A tyrosine flanked by lysines on a helix was the landmark of this site on the addiction module toxin RelE from the FCB group, and the binder was a nanobody. Every structure and binding outcome here was computed, and none was measured.

Target sequence: MLKLKTKWFNKWTKKNSVEDETLLAAIDNINNNLGVADLGGGLYKVRTAKTGQGKRGSYRTIVVFKKYEIAVFIYGFSKNEKDNLSNDETKYFKKLAKDLLAIDNEEYQRMIKLEEFINIKV

Starting nanobody: QVQLQESGGGLVQAGGSLRLSCAASGTTISKKIMGWYRQAPGKEREFVATIFRRGSTFYADSVKGRFTISRDNAKNTVYLQMNSLKPEDTAVYYCAVESPSSLSFDYWGQGTQVTVSS

Predicted starting complex, target first:
Amino acid sequence: MLKLKTKWFNKWTKKNSVEDETLLAAIDNINNNLGVADLGGGLYKVRTAKTGQGKRGSYRTIVVFKKYEIAVFIYGFSKNEKDNLSNDETKYFKKLAKDLLAIDNEEYQRMIKLEEFINIKV
Amino acid sequence: QVQLQESGGGLVQAGGSLRLSCAASGTTISKKIMGWYRQAPGKEREFVATIFRRGSTFYADSVKGRFTISRDNAKNTVYLQMNSLKPEDTAVYYCAVESPSSLSFDYWGQGTQVTVSS
């Protein structure tokens, strides 16, 4: 299963001290339907905690997900920045999700080598 | 060294039409997400339109139904057809390229001025 960050999201995690371990736990939560909103089309909004932080300081992440195949973290925000995605943002991310889910594994491997996507590591 | 060069801006009467072009070099646009943004004086840069790798599109509500983004992969060029122009559309229009891995656009053109007179 591919577990990836976009470049933008990778920078966001560094700014917000969100470690890869936390992202792996968020993927598990999608699989277990815990703290997850299914936005349709493979797009999920997931409660994501700062490493070592409980529910306090919680973030929301937007994940393009297909079980057994791929998870791509594309966006993140804190509760202090916004309460939820706007309707327009959700529509945009759904189209982006369809685009990302159409990329085959071989092309993803090429883009990872080019650092256009970043692997999530333990 | 990705370079984007916009053209086709100018002065047009309200209700008129313009077609903007964005010629790209140093990248192949068929593998990229392409977009148009605009900026009026004293305002923040505003999203206009996106065309995704597989040809689906997304528009800001303010331009939906009036503007059409398209691309010609053979010419490595992106277009913005602007119909039923309003004075509120007056801005510098920027072409941008986004990598598949990013929501932010990595490279921007220098912009082309569109002025819509009432």

Numbering runs sequentially along each chain, not by an antibody scheme, and all mutations were in the binder. Initially, its CDR2 loop lay against the helix carrying the target's Tyr92, while CDR3 reached the target's Trp8 and Phe117.

Isoleucine in place of Phe58 appeared to impair predicted binding severely. This CDR2 ring had rested against the target's Asp88, Lys91, Tyr92 and Lys95. The mutant could not be docked reliably, so the smaller side chain may have offered too little support in this background.

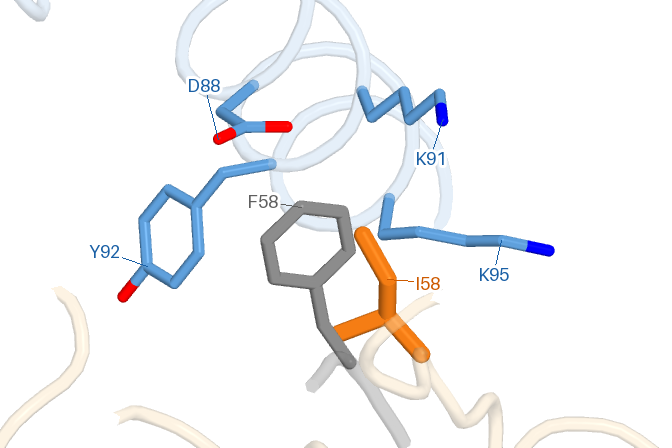
Isoleucine in place of Phe58 near the target's Asp88, Lys91, Tyr92 and Lys95, with the old side chain gray, the new one orange and target residues blue. Each close-up shows one of several predicted models, with close polar atoms joined by dashes; the discussion ignores those that don't recur across predictions.

With tyrosine in place of Phe52, the binder was expected to bind much less tightly. The phenylalanine had nestled among the target's Tyr92, Lys95, Leu96 and Asp99. No dependable pose emerged, perhaps because this snug spot could not accommodate a hydroxyl.

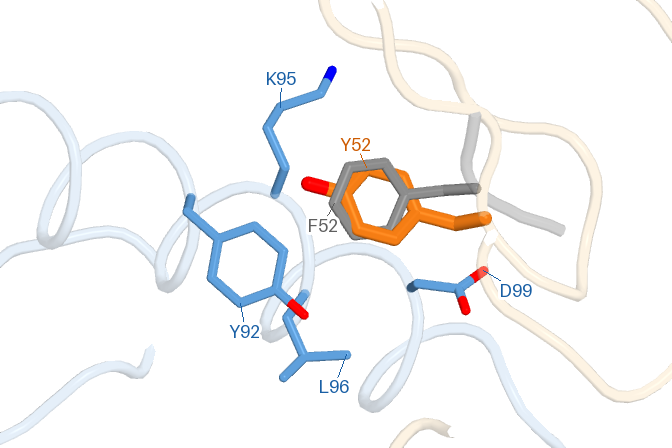
Tyrosine in place of Phe52, with the target's Tyr92, Lys95, Leu96 and Asp99.

In the mutant with lysine in place of Arg53 and tyrosine in place of Phe58, the modelled hold on the target was far weaker. Arg53 had gripped the target's Asp99 through a salt bridge and a backbone hydrogen bond. Lysine keeps the charge but lacks arginine's broad hydrogen-bonding tip. With the pose uncertain, neither mutation could be singled out.

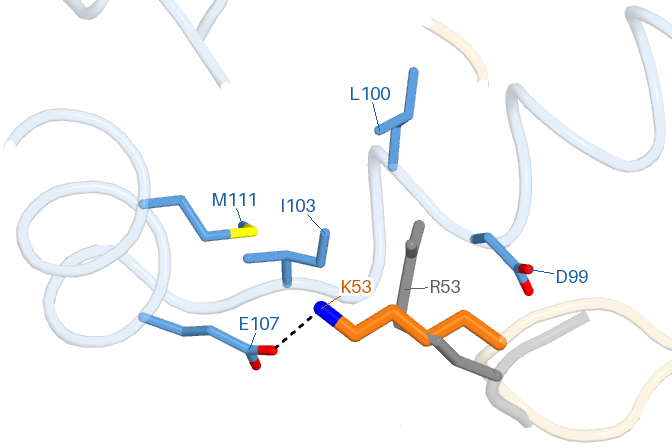
Lysine in place of Arg53, with the target's Asp99, Ile103 and Glu107.

For phenylalanine in place of Thr50, phenylalanine in place of Ser99, threonine in place of Ser101 and asparagine in place of Ser102, affinity was estimated to be far below that of the running best. Thr50 had touched the target's Tyr92, and Ser101 had hydrogen-bonded to its Thr6 and Glu116, while the other serines only grazed it. Every replacement was larger, so crowding was plausible, but no clear pose showed where.

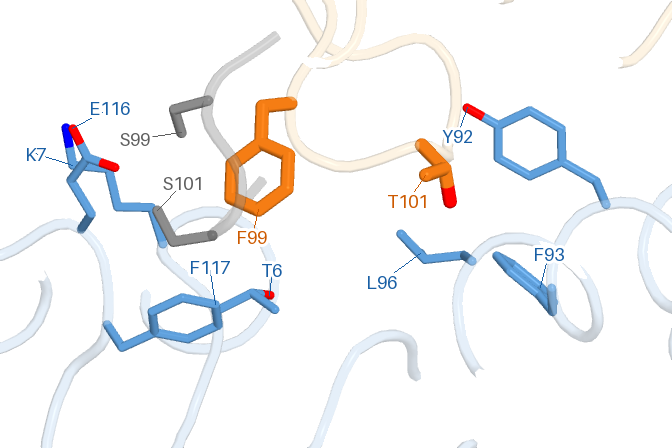
Threonine in place of Ser101 and phenylalanine in place of Ser99, overlaid on the earlier pose near the target's Thr6, Glu116 and Phe117.

Swapped into the running best, aspartate in place of Phe58 sharply impaired predicted binding. The mutant found no convincing placement. A short carboxylate probably covered the target's Tyr92 poorly and may have been repelled by its Asp88.

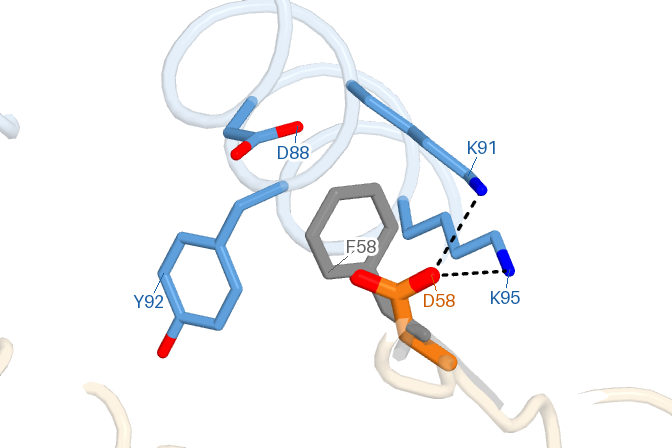
Aspartate in place of Phe58, with the target's Asp88, Lys91, Tyr92 and Lys95.

Aspartate in place of Ser56, together with valine in place of Pro100, appeared to improve predicted binding greatly. Ser56 had made no lasting contact, whereas Asp56 leaned on the target's Lys95 and formed a salt bridge with its Lys98. In CDR3, valine packed against the target's Leu100 and Phe117, which proline had only brushed, and the binder's Ser101 gained a backbone hydrogen bond with the target's Trp8. Charge pairing and nonpolar packing could both have helped, and the pair was carried forward.

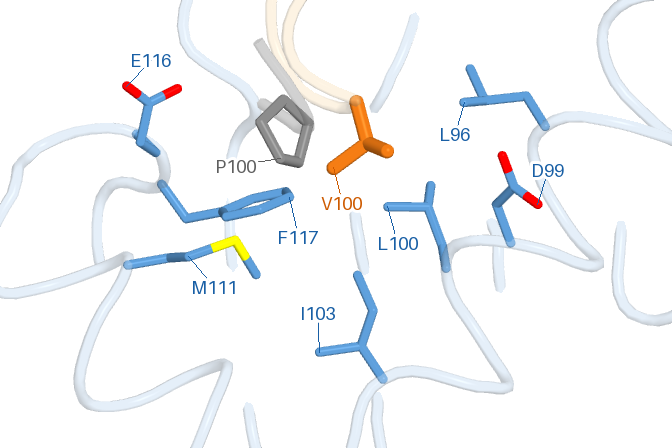
Valine in place of Pro100, with the target's Leu96, Leu100, Met111 and Phe117.

With tryptophan in place of Asp56, the binder was predicted to bind much less tightly. The ring lay against the target's Lys98 and Asp99, but the salt bridge to Lys98 was gone, and the binder's Arg53 exchanged its bridge to the target's Glu107 for one to Asp99. Bulk seemed a poor substitute for charge.

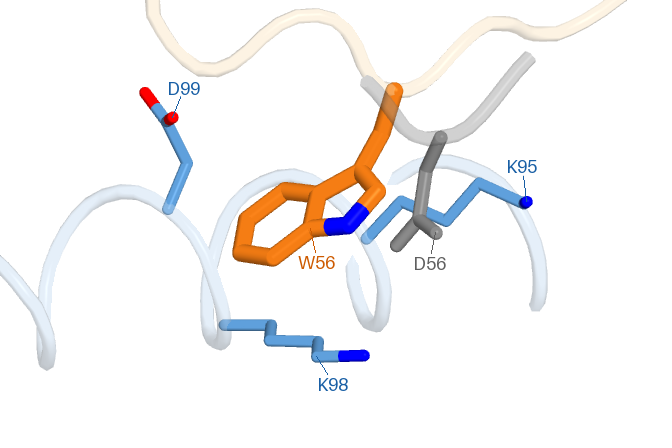
Tryptophan in place of Asp56, with the target's Lys95, Lys98 and Asp99.

In the mutant with lysine in place of Arg54 and leucine in place of Asp56, the computed hold was far weaker. Lys54 kept a backbone hydrogen bond to the target's Asp99 but packed less widely. Leucine touched the target's Lys98 without pairing with its charge, which again suggested a role for the acid, although the mutations were not separated.

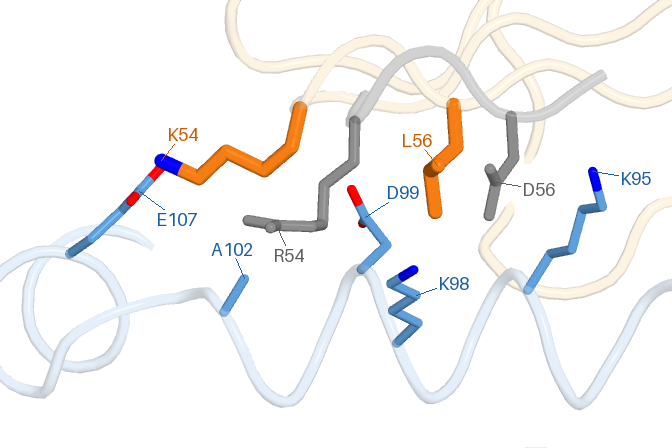
Lysine in place of Arg54 and leucine in place of Asp56, with the target's Lys95, Lys98 and Asp99.

With isoleucine in place of Phe58, now alongside Asp56 and Val100, affinity was estimated to be higher than that of the running best. Isoleucine kept contact with the target's Tyr92 and Lys95 and traded Asp88 for Lys91. The binder's Glu98 gained a hydrogen bond to Tyr92, and its Asp61 no longer sat near the like-charged Asp88. This mutation was kept. It had fared badly in the starting design, so it probably needed the support added since.

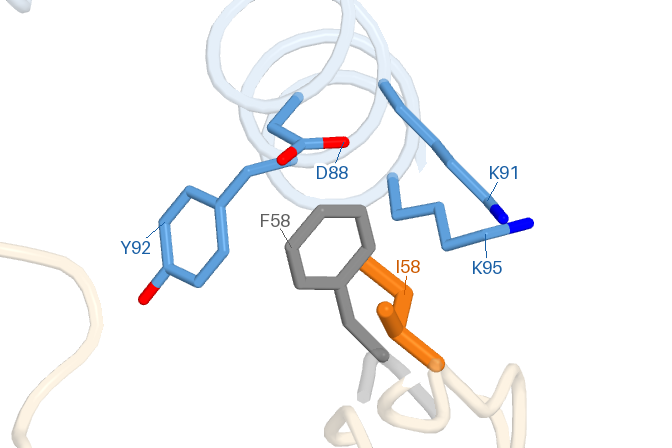
Isoleucine in place of Phe58, with the target's Asp88, Lys91, Tyr92 and Lys95.

Swapped in together, proline in place of Phe52, alanine in place of Asp56, aspartate in place of Glu98 and lysine in place of Ser102 severely impaired modelled binding. The mutant lacked the ring beside the target's Leu96 and the acid facing its Lys98, and had a shorter side chain for reaching its Tyr92. Without a trustworthy pose, these losses could not be weighed.

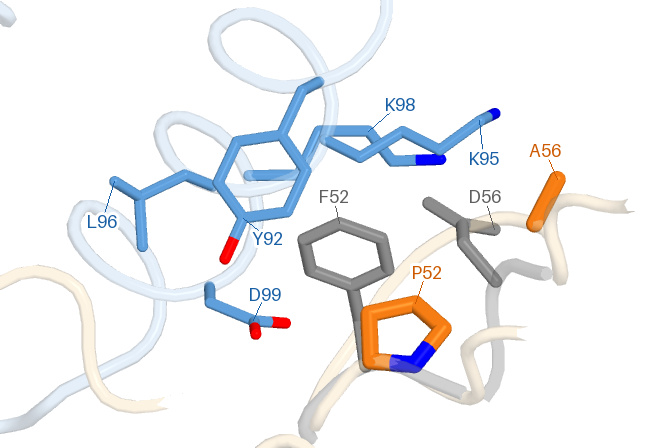
Proline in place of Phe52 and alanine in place of Asp56, overlaid on the earlier pose near the target's Tyr92, Leu96 and Lys98.

Leucine in place of Ile29, alanine in place of Arg54, lysine in place of Glu98 and glutamate in place of Ser102 appeared to improve predicted binding. Position 29 in CDR1 made no steady contact either way. Ala54 retained the backbone hydrogen bond to the target's Asp99, which needs no long side chain, and the binder's new Lys98 still hydrogen-bonded to the target's Tyr92. Where serine had skimmed the target's Trp8, Glu102 packed against its Lys7, plausibly a welcome charge match. The binder's Ser99 also gained a hydrogen bond to the target's Glu116. All four were carried forward, their separate contributions unknown.

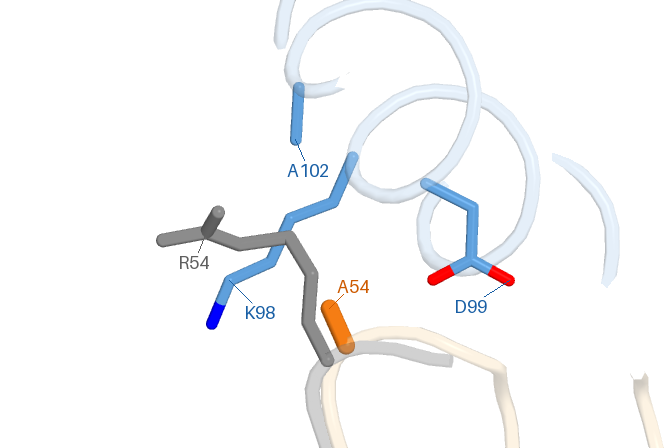
Alanine in place of Arg54, with the target's Lys98, Asp99 and Ala102.

With tyrosine in place of Arg53 and asparagine in place of Ser101, the binder was expected to bind much less tightly. Tyrosine still packed against the target's Asp99 and Ile103 but gave up the salt bridge to its Glu107. Asn101 lost serine's backbone pairing with the target's Lys7 and Trp8. Either loss could have mattered.

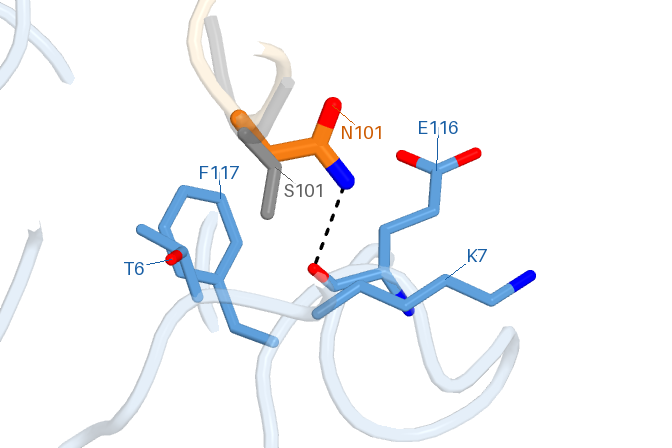
Asparagine in place of Ser101, with the target's Thr6, Lys7, Glu116 and Phe117.

In the mutant with threonine in place of Ser101, the predicted hold was essentially unchanged. Threonine lost the bonds to the target's Lys7 but kept the backbone pairing with Trp8, hydrogen-bonded to Glu116 and packed against Thr6. A small hydroxyl side chain apparently sufficed, and serine stayed.

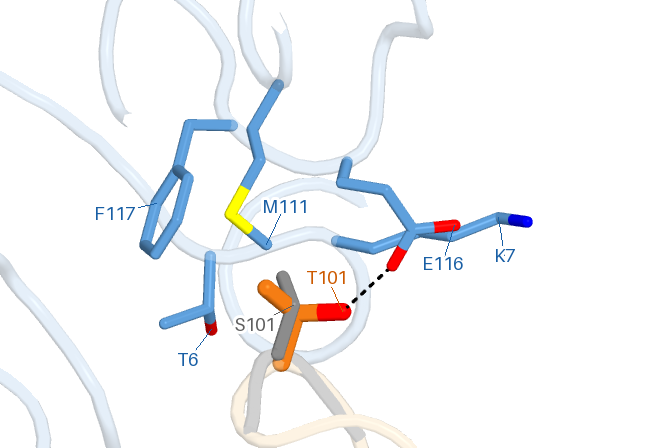
Threonine in place of Ser101, with the target's Thr6, Lys7, Glu116 and Phe117.

For valine in place of Phe52 and aspartate in place of Glu102, affinity was estimated to be far lower than that of the running best. No reliable complex was obtained. Valine may have left a gap beside the target's Tyr92 and Leu96, and the shorter acid may have fallen short of its Lys7.

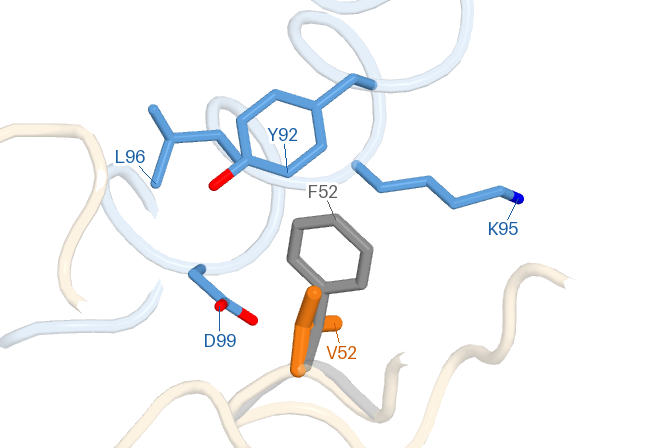
Valine in place of Phe52, overlaid on the earlier pose near the target's Tyr92, Lys95, Leu96 and Asp99.

Swapped in together, valine in place of Ile33, tyrosine in place of Phe52, lysine in place of Arg53 and leucine in place of Ser101 greatly impaired computed binding. Ile33 had only brushed the target's helix, but the others had been well engaged, and the mutant's placement was unresolved. Tyrosine at 52 had been damaging alone in the starting design, and leucine removed the hydroxyl that bonded to the target's backbone.

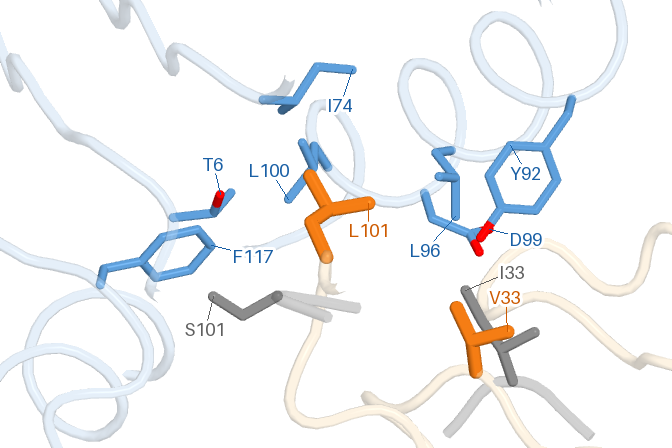
Leucine in place of Ser101 and valine in place of Ile33, with the target's Thr6, Tyr92, Leu96 and Phe117.

Arginine in place of Ser99 appeared to have little effect on predicted binding. A salt bridge replaced the hydrogen bond to the target's Glu116, but the new charge sat near the target's Lys7, to which the binder's Ser101 lost its hydrogen bonds. Gain and cost seemed to cancel, and the running best stood.

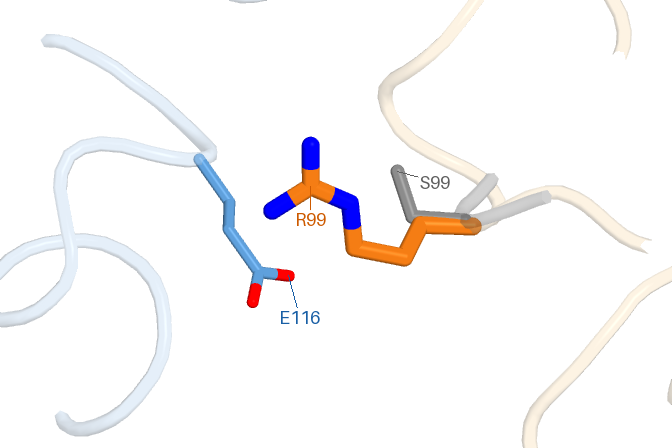
Arginine in place of Ser99, with the target's Glu116.

With proline in place of Asp56 and tyrosine in place of Ser99, the binder was predicted to bind much less tightly. Proline touched the target's Lys95 but lost the salt bridge to its Lys98, while tyrosine only grazed the Glu116 that serine had hydrogen-bonded. Both polar losses may have contributed.

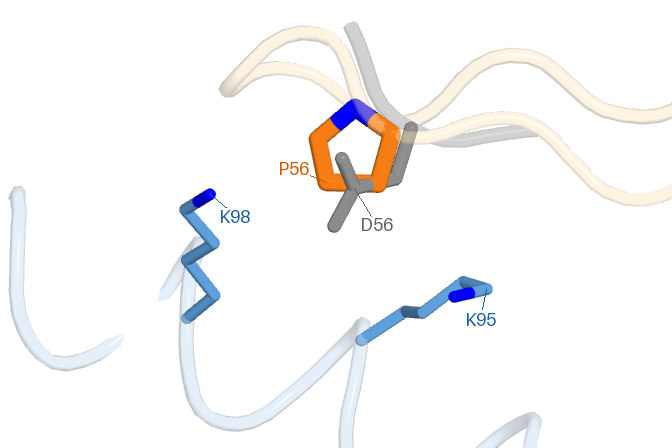
Proline in place of Asp56, with the target's Lys95 and Lys98.

The overall best carried the mutations giving Leu29, Ala54, Asp56, Ile58, Lys98, Val100 and Glu102. It had a confidently modelled interface and was predicted to bind far better than the start.

Final nanobody: QVQLQESGGGLVQAGGSLRLSCAASGTTLSKKIMGWYRQAPGKEREFVATIFRAGDTIYADSVKGRFTISRDNAKNTVYLQMNSLKPEDTAVYYCAVKSVSELSFDYWGQGTQVTVSS

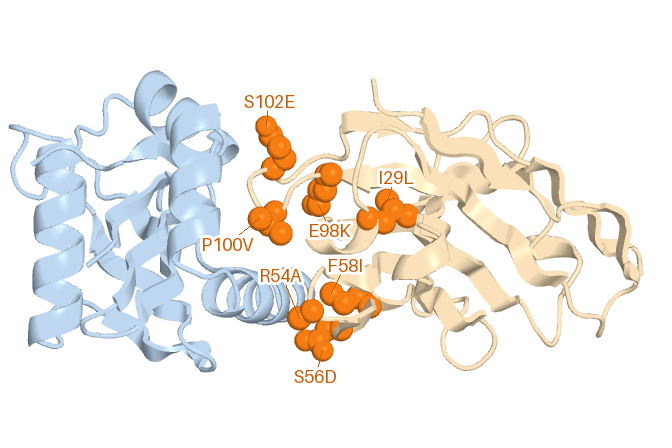
The final complex, with the target pale blue, the binder pale orange and side chains that differ from the start as orange spheres.

Along the target's Tyr92 helix, the predictions favored phenylalanine at binder position 52, arginine at 53 reaching the target's Asp99 and Glu107, and aspartate at 56 paired with the target's Lys98. Position 58 suited a nonpolar side chain, with isoleucine preferred only once Asp56 and Val100 were present, while alanine sufficed at 54.

In CDR3, they favored valine at 100 against the target's Leu96, Leu100 and Phe117, and serine or threonine at 101, pairing with the backbone of the target's Trp8. Serine or arginine at 99 served the target's Glu116. Support for lysine at 98 and glutamate at 102 came only from a combined mutant.

The predictions argued against replacing Phe52, even with tyrosine, removing the acid at 56, or putting aspartate at 58. Replacing Arg53 or enlarging 101 beyond threonine also looked unfavorable, though these were only tried alongside other mutations.